Student: The target is a long-chain-fatty-acid--CoA ligase from Strongyloidea.

Target sequence: MSYREVEAKVSVVAAGLKDLATGDEPKVVIFAETRAHWLITALACFRANIPIVTVYATLGEDAIAHAIDETGSSILVTSSELLVKVVNLGKRCASLHTLVYFPKVDKAAPEPDLTQFQYVYIT

Starting nanobody binder: EVQLVESGGGLVQPGGSLRLSCTASGMIFRIDAMGWYRQAPGNQRELAATITSGGTTNYADSVKGRFTISRDKNTVYLQMNSLKPEDTAVYYCHLESGHLRRGTLNYWGQGTQVTVSS

Predicted starting complex, target first:
């Protein structure tokens, strides 16, 4: 992936996150494996001046919910592979209403029902 | 912002087949529907086929039985069989996206030319 390709993706994601991040002090929680889209998301948050809170991909629903509740975050960024771990958080975390996710690298990963969220797919 | 890029257009003889594809890229809010519209010179843009997120398809009467729409996530396909000269048009990819705050967002591709001629 070239520097220009990374910059283009960061610009698109930054604009989109800025549009999604409403309120006085928006924060983004990222729950994803460390790979290209994770980095693009982090750079986009930096560019948009949005604080980022990271949760290790190996942690469970309780840790994710804790991070969301502690920060009052409305936006969770994750991978397609991890969607199954987070689909129930909408019922659990009052502040969470937007789920942003990026493509799976594992073709066998399940595709759960996301109708409880405003969901956004990053390509 | 979302970009739609069509491919698969071209010149084909009557009775021939083409397969169009369209891929959406960027930050794509909930996909409610994708589809294909077409516009012949001097005419208004008209629906050819649509497919909803739930898989429901809708076809213009003029293409029923000849065209098949399908979708795989952010990519939509149009299989066009038994093509006729009257199918000659620019085919535009369409994405209907739902945004919690902004409501329904409509995105269009730049179009791909399909020409059916002897």
């Amino acid at each position: 992936m070239s520097y220009r390709e990374v910059e283009a993706k960061v610009s698109v994601v930054a604009a989109g996150l800025k549009d999604l991040a409403t309120g006085d002090e928006p924060k983004v929680v990222i729950f994803a494996e460390t790979r290209a889209h994770w980095l693009i998301t982090a750079l986009a948050c930096f560019r948009a001046n949005i604080p980022i809170v990271t949760v290790y991909a190996t942690l469970g629903e309780d840790a994710i919910a804790h991070a969301i509740d502690e920060t009052g975050s409305s936006i969770l960024v994750t991978s397609s592979e991890l969607l199954v771990k987070v689909v129930n958080l909408g019922k659990r975390c009052a502040s969470l209403h937007t789920l942003v996710y990026f493509p799976k690298v594992d073709k066998a990963a399940p595709e759960p029902d996301l109708t409880q969220f405003q969901y956004v797919y990053i390509t | 912002e979302v970009q739609l890029v069509e491919s698969g257009g071209g010149l084909v003889q009557p009775g021939g087949s083409l397969r169009l594809s369209c891929t959406a890229s960027g930050m794509i809010f909930r996909i409610d529907a994708m589809g294909w519209y077409r516009q012949a010179p001097g005419n208004q843009r008209e629906l050819a086929a649509t497919i909803t997120s739930g898989g429901t398809t809708n076809y213009a009467d003029s293409v029923k039985g000849r065209f098949t729409i399908s979708r795989d996530k952010n990519t939509v396909y149009l299989q066009m069989n038994s093509l006729k000269p009257e199918d000659t048009a620019v085919y535009y990819c369409h994405l209907e996206s739902g945004h919690l705050r902004r409501g329904t967002l409509n995105y269009w591709g730049q179009g791909t030319q399909v020409t059916v001629s002897s």

All structures and changes in binding here are computed predictions, unconfirmed by measurement.

What happens in the first round, with phenylalanine in place of the binder's Met27?

Tutor: Predicted affinity increases, and this becomes the running best. Met27, in the binder's CDR1 loop, rests against the target's helical Val12, Val13 and Gly16 and its strand residues Val120 and Ile122. Phenylalanine gives up Val12 but adds the target's Leu17, Leu20 and Val100. The broad ring probably fills the hydrophobic space between helix and strand more fully.

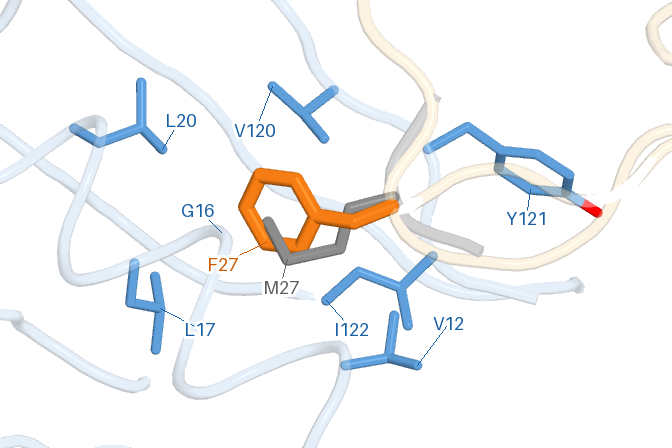
Phenylalanine (orange) in place of Met27 (gray), with target residues in blue, including Leu17, Leu20 and Val120. Each close-up shows one of several predicted models, with close polar atoms joined by dashes; the description keeps to bonds found in a majority of the models.

Student: What about tyrosine in place of Phe29 and lysine in place of Arg30, both in CDR1?

Tutor: Predicted affinity increases, so both mutations carry forward. Tyrosine keeps the ring's contacts with target Leu20, Gln118 and Val120 and adds a hydrogen bond to target Asp19. Lysine, like arginine, lies against target Tyr119 and pairs with its backbone, while binder Ile28 gains contact with target Tyr121. The new bond may help, but neither mutation is tested alone.

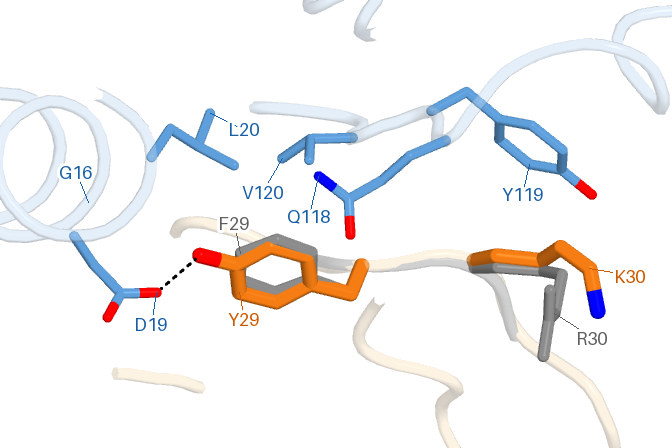
Tyrosine in place of Phe29 and lysine in place of Arg30, with target Asp19, Leu20 and Tyr119.

Student: And aspartate in place of Leu100, in the binder's CDR3?

Tutor: Predicted affinity increases, and Asp100 joins the running best. Both residues touch target Gln118 and hydrogen-bond to it through their backbone, so the contacts don't explain the gain. A charged group may suit this spot beside a polar loop residue better than a greasy one.

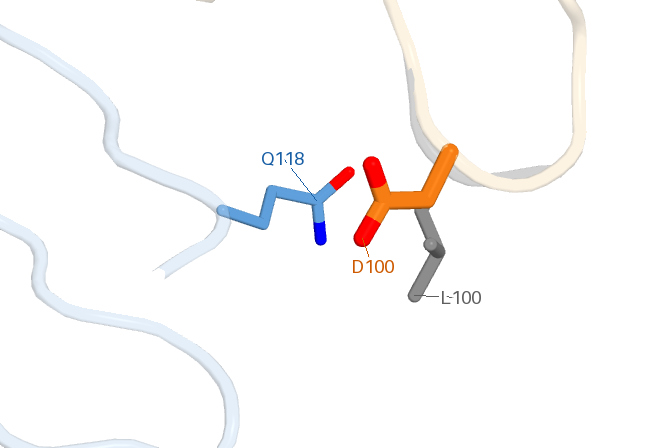
Aspartate in place of Leu100, with target Gln118.

Student: The next round puts serine in place of the binder's Gly26 and isoleucine in place of Tyr29. How does it fare?

Tutor: Predicted affinity decreases sharply. In the running best, Gly26 in CDR1 pairs with the backbone of target Thr123, and Tyr29 reaches both helix and strand. The variant has no reliable bound arrangement, so its contacts are unknown. Losing glycine's backbone freedom or the aromatic ring could each matter.

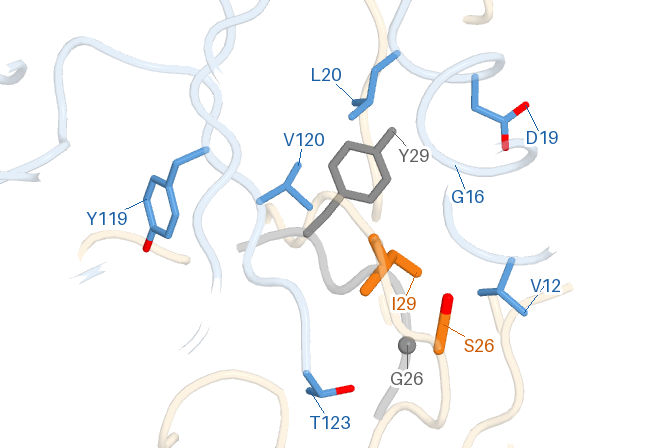
Serine in place of Gly26 and isoleucine in place of Tyr29, with target Asp19, Leu20, Val120 and Thr123.

Student: What if it is alanine in place of Gly26, again with isoleucine in place of Tyr29?

Tutor: There is again a large decrease in predicted affinity, and the binder cannot be placed with confidence. Serine's hydroxyl is therefore unlikely to be the whole problem, but both rounds remove the same glycine and the same ring, so the cause stays unresolved.

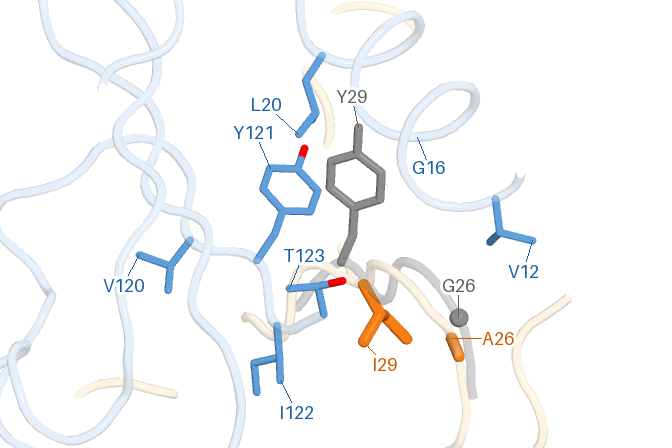
Alanine in place of Gly26 and isoleucine in place of Tyr29, with target Leu20, Val120 and Thr123.

Student: How about methionine in place of the binder's Phe27?

Tutor: Predicted affinity decreases, so Phe27 stays. Methionine regains target Val12 but loses Leu17 and Leu20, and a new contact between binder Ile28 and target Thr123 evidently doesn't compensate. This supports the idea that the ring fits better against the helix.

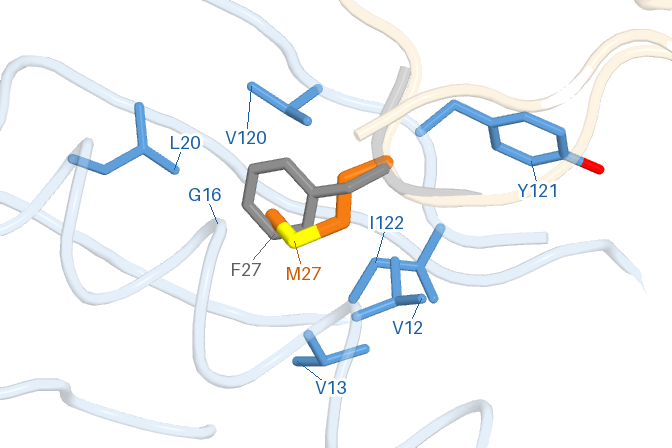
Methionine in place of Phe27, with target Val12, Val13, Leu20 and Val120.

Student: What comes of serine in place of Tyr29, with glutamate in place of Arg102 in CDR3?

Tutor: Predicted affinity decreases steeply, and no dependable complex emerges. In the running best, both binder residues engage target Asp19, tyrosine by a hydrogen bond and arginine by a salt bridge. Serine is probably too small to replace the ring's packing, and glutamate may repel the aspartate.

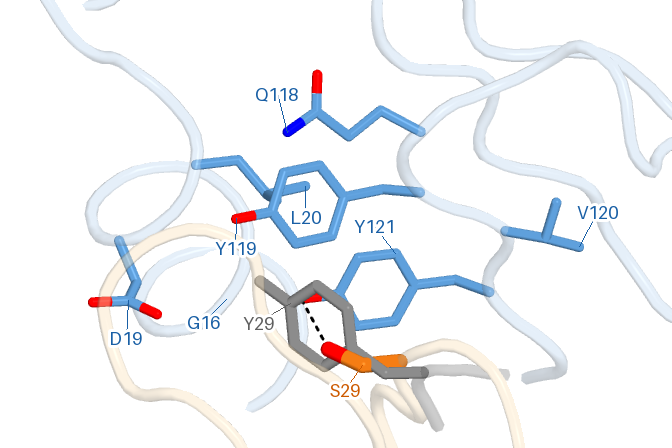
Serine in place of Tyr29, with target Asp19, Leu20, Gln118 and Val120.

Student: And glutamine in place of Tyr29, with leucine in place of Arg102?

Tutor: Predicted affinity decreases greatly here too, leaving the running best unchanged. Leucine cannot form the salt bridge to target Asp19, and glutamine offers no aromatic face to target Leu20 and Val120. With the binding geometry uncertain, neither loss can be singled out.

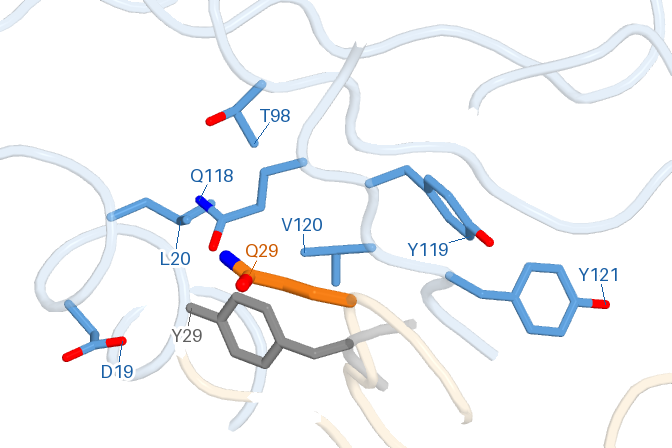
Glutamine in place of Tyr29, overlaid on the earlier design's pose, with target Asp19, Leu20 and Val120.

Student: What does lysine in place of Gly26 do, together with phenylalanine in place of Tyr29?

Tutor: It brings a large decrease in predicted affinity, with no trustworthy placement on the target. Phenylalanine at binder position 29 is compatible with the starting interface, so suspicion falls on Lys26, which may disturb the backbone pairing with target Thr123. That remains an inference.

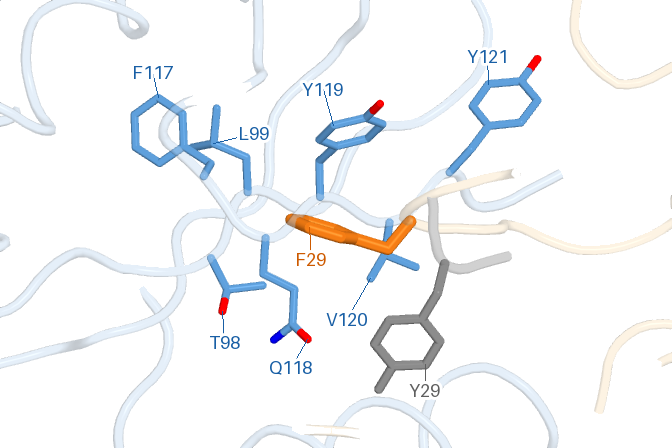
Phenylalanine in place of Tyr29, overlaid on the earlier design's pose, with target Gln118, Tyr119 and Val120.

Student: Next is lysine in place of Asp32 in CDR1, with valine in place of Arg102. What is the result?

Tutor: Predicted affinity increases, and both mutations enter the running best. Neither residue at position 32 holds a steady target contact, and Val102 only grazes target Asp19, where arginine makes a salt bridge. Binder Tyr29 and His99 also lose their hydrogen bonds to Asp19, and Tyr29 comes off target Gln118.

In exchange, binder Lys30 hydrogen-bonds to the backbone of target Thr115 and Phe117, and His99 settles against target Leu20. This rearrangement may explain the gain, though neither mutation can take sole credit. Arg102 is dispensable here, which hints that losing Tyr29 matters in the earlier rounds that change both.

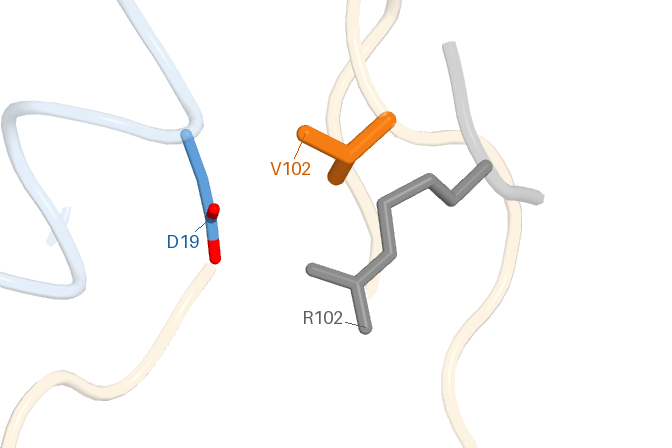
Valine in place of Arg102, with target Asp19.

Student: What about phenylalanine in place of the binder's Asp100?

Tutor: Predicted affinity decreases. The ring touches target Leu20 as well as Gln118, but the backbone hydrogen bond to Gln118 disappears. Binder Lys30 loses its bond to target Thr115, and binder His99 loses target Leu20 and Thr98. The binder's Tyr29, His99 and Arg101 gain polar links to target Asp19, apparently without making up the difference.

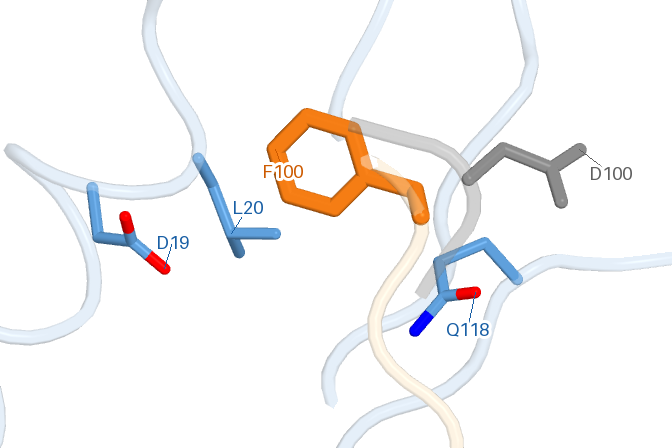
Phenylalanine in place of Asp100, with target Asp19, Leu20 and Gln118.

Student: And threonine in place of Asp100?

Tutor: Predicted affinity decreases sharply. Threonine keeps the contacts with target Gln118 and even adds a hydrogen bond. Binder Tyr29 regains target Asp19 and Gln118, and framework Lys73 bonds to target Tyr101. However, Lys30 loses its bonds to target Thr115 and Phe117, and His99 leaves target Leu20. Those losses, or the missing charge, may outweigh the additions.

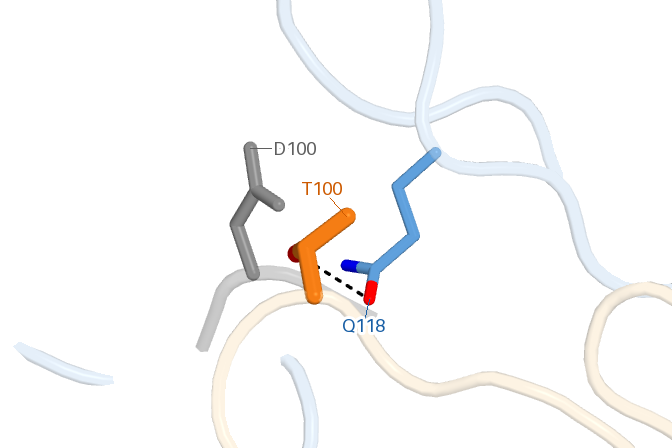
Threonine in place of Asp100, with target Gln118.

Student: How does the binder fare with methionine in place of Ile28 and tyrosine in place of Asp100?

Tutor: Its predicted affinity decreases greatly. Met28 retains isoleucine's backbone pairing and packing with target Tyr121, while Tyr100 keeps target Gln118 and adds His97. The contacts offer no clear explanation. Possible costs are aspartate's charge and isoleucine's branched shape, which favors an extended strand.

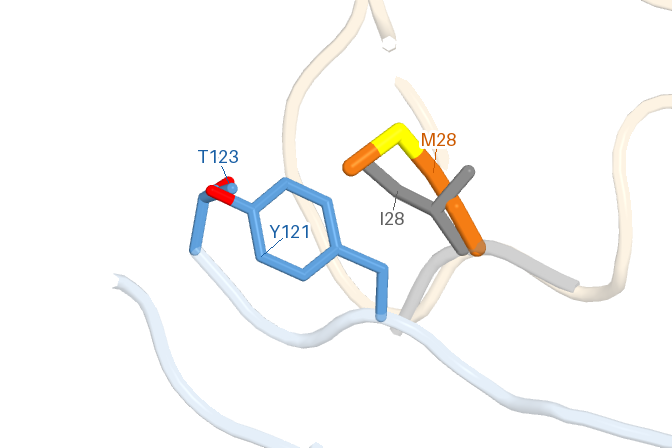
Methionine in place of Ile28, with target Tyr121 and Thr123.

Student: What does methionine in place of Phe27 do in the current running best?

Tutor: Predicted affinity decreases, as before. Methionine now reaches target Leu17 but still misses Leu20, and binder Ile28 stops packing against target Tyr121. Reaching Leu20 distinguishes phenylalanine in every comparison, so it plausibly contributes.

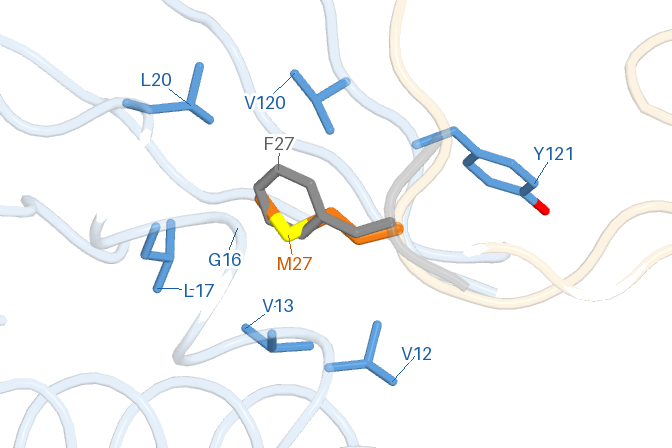
Methionine in place of Phe27, with target Val13, Leu17, Leu20 and Val120.

Student: And asparagine in place of the binder's Asp100?

Tutor: The decrease in predicted affinity is large. Asparagine makes the same contacts with target Gln118. Yet binder Lys30 loses target Thr115 and Phe117, and His99 loses target Leu20, while Tyr29 and His99 bond to target Asp19 again and Tyr29 returns to Gln118. Asparagine is nearly aspartate's shape but neutral, which points to the charge. That fits every substitution here, although no salt bridge to Asp100 appears.

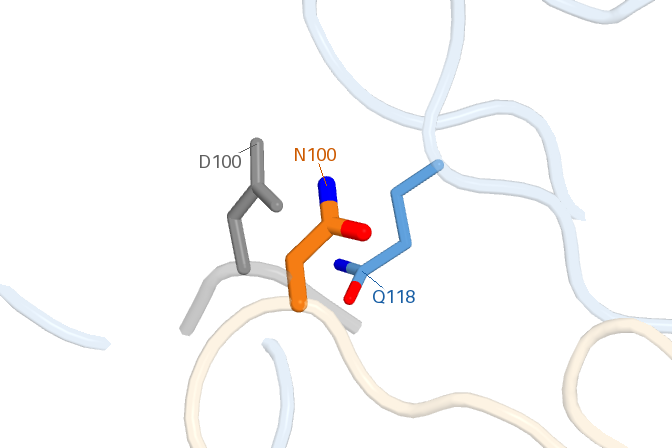
Asparagine in place of Asp100, with target Gln118.

Student: What happens with glutamate in place of Ile28 and tryptophan in place of Tyr29?

Tutor: Predicted affinity decreases steeply, and the binder's position becomes uncertain. Glutamate may be a poor substitute for isoleucine against target Tyr121, and tryptophan may be too bulky beside target Leu20 and Val120. This round cannot separate the two.

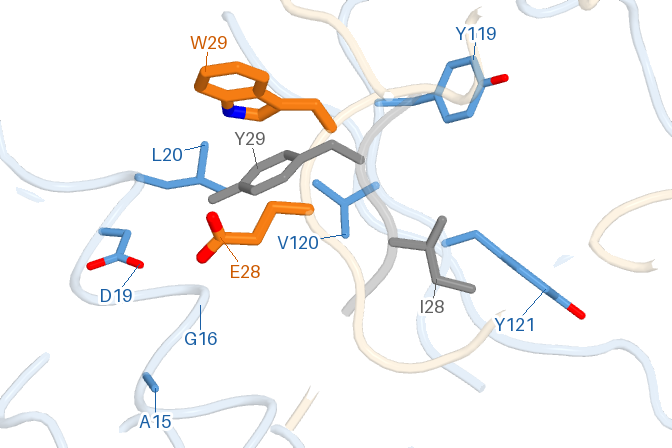
Glutamate in place of Ile28 and tryptophan in place of Tyr29, overlaid on the earlier design's pose, with target Leu20, Val120 and Tyr121.

Student: Which design is best overall?

Tutor: The one from the tenth round, carrying Phe27, Tyr29, Lys30, Lys32, Asp100 and Val102. Its predicted affinity is far above that of the start, and its interface is modelled with confidence.

Final sequence: EVQLVESGGGLVQPGGSLRLSCTASGFIYKIKAMGWYRQAPGNQRELAATITSGGTTNYADSVKGRFTISRDKNTVYLQMNSLKPEDTAVYYCHLESGHDRVGTLNYWGQGTQVTVSS

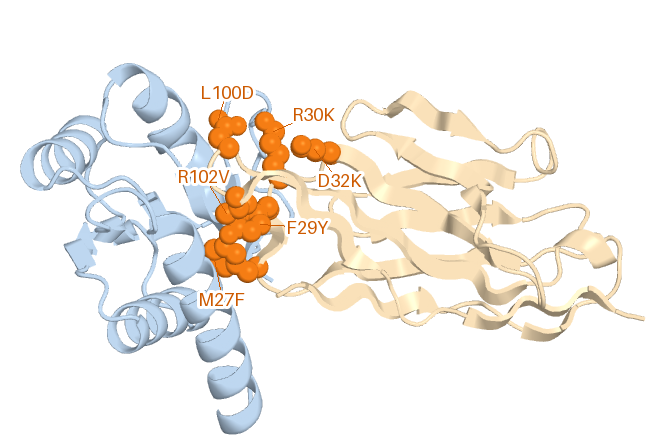
The whole final complex, with the target pale blue, the binder pale orange and side chains that differ from the start as orange spheres.

Student: So what does this target want from a binder?

Tutor: The predictions favor a CDR1 that runs along the target's strand, with Gly26, Ile28 and Lys30 pairing with the backbones of target Thr123, Tyr121 and Tyr119. Between them, the aromatic Phe27 and Tyr29 cover the hydrophobic surface around target Leu20 and Val120, while Lys30 also reaches the target's loop backbone at Thr115 and Phe117.

In CDR3, they favor negatively charged Asp100 beside target Gln118, with His99 against target Leu20. The binder's framework Lys73 and Asn74 rest on target Tyr121, and Lys73 forms a salt bridge with target Glu111.

The predictions argue against methionine at binder position 27, neutral residues at 100, and pursuing bonds to target Asp19 at the expense of other contacts. They also disfavor replacing Gly26 or Ile28, or putting a nonaromatic residue or tryptophan at 29, though that evidence comes only from paired mutations.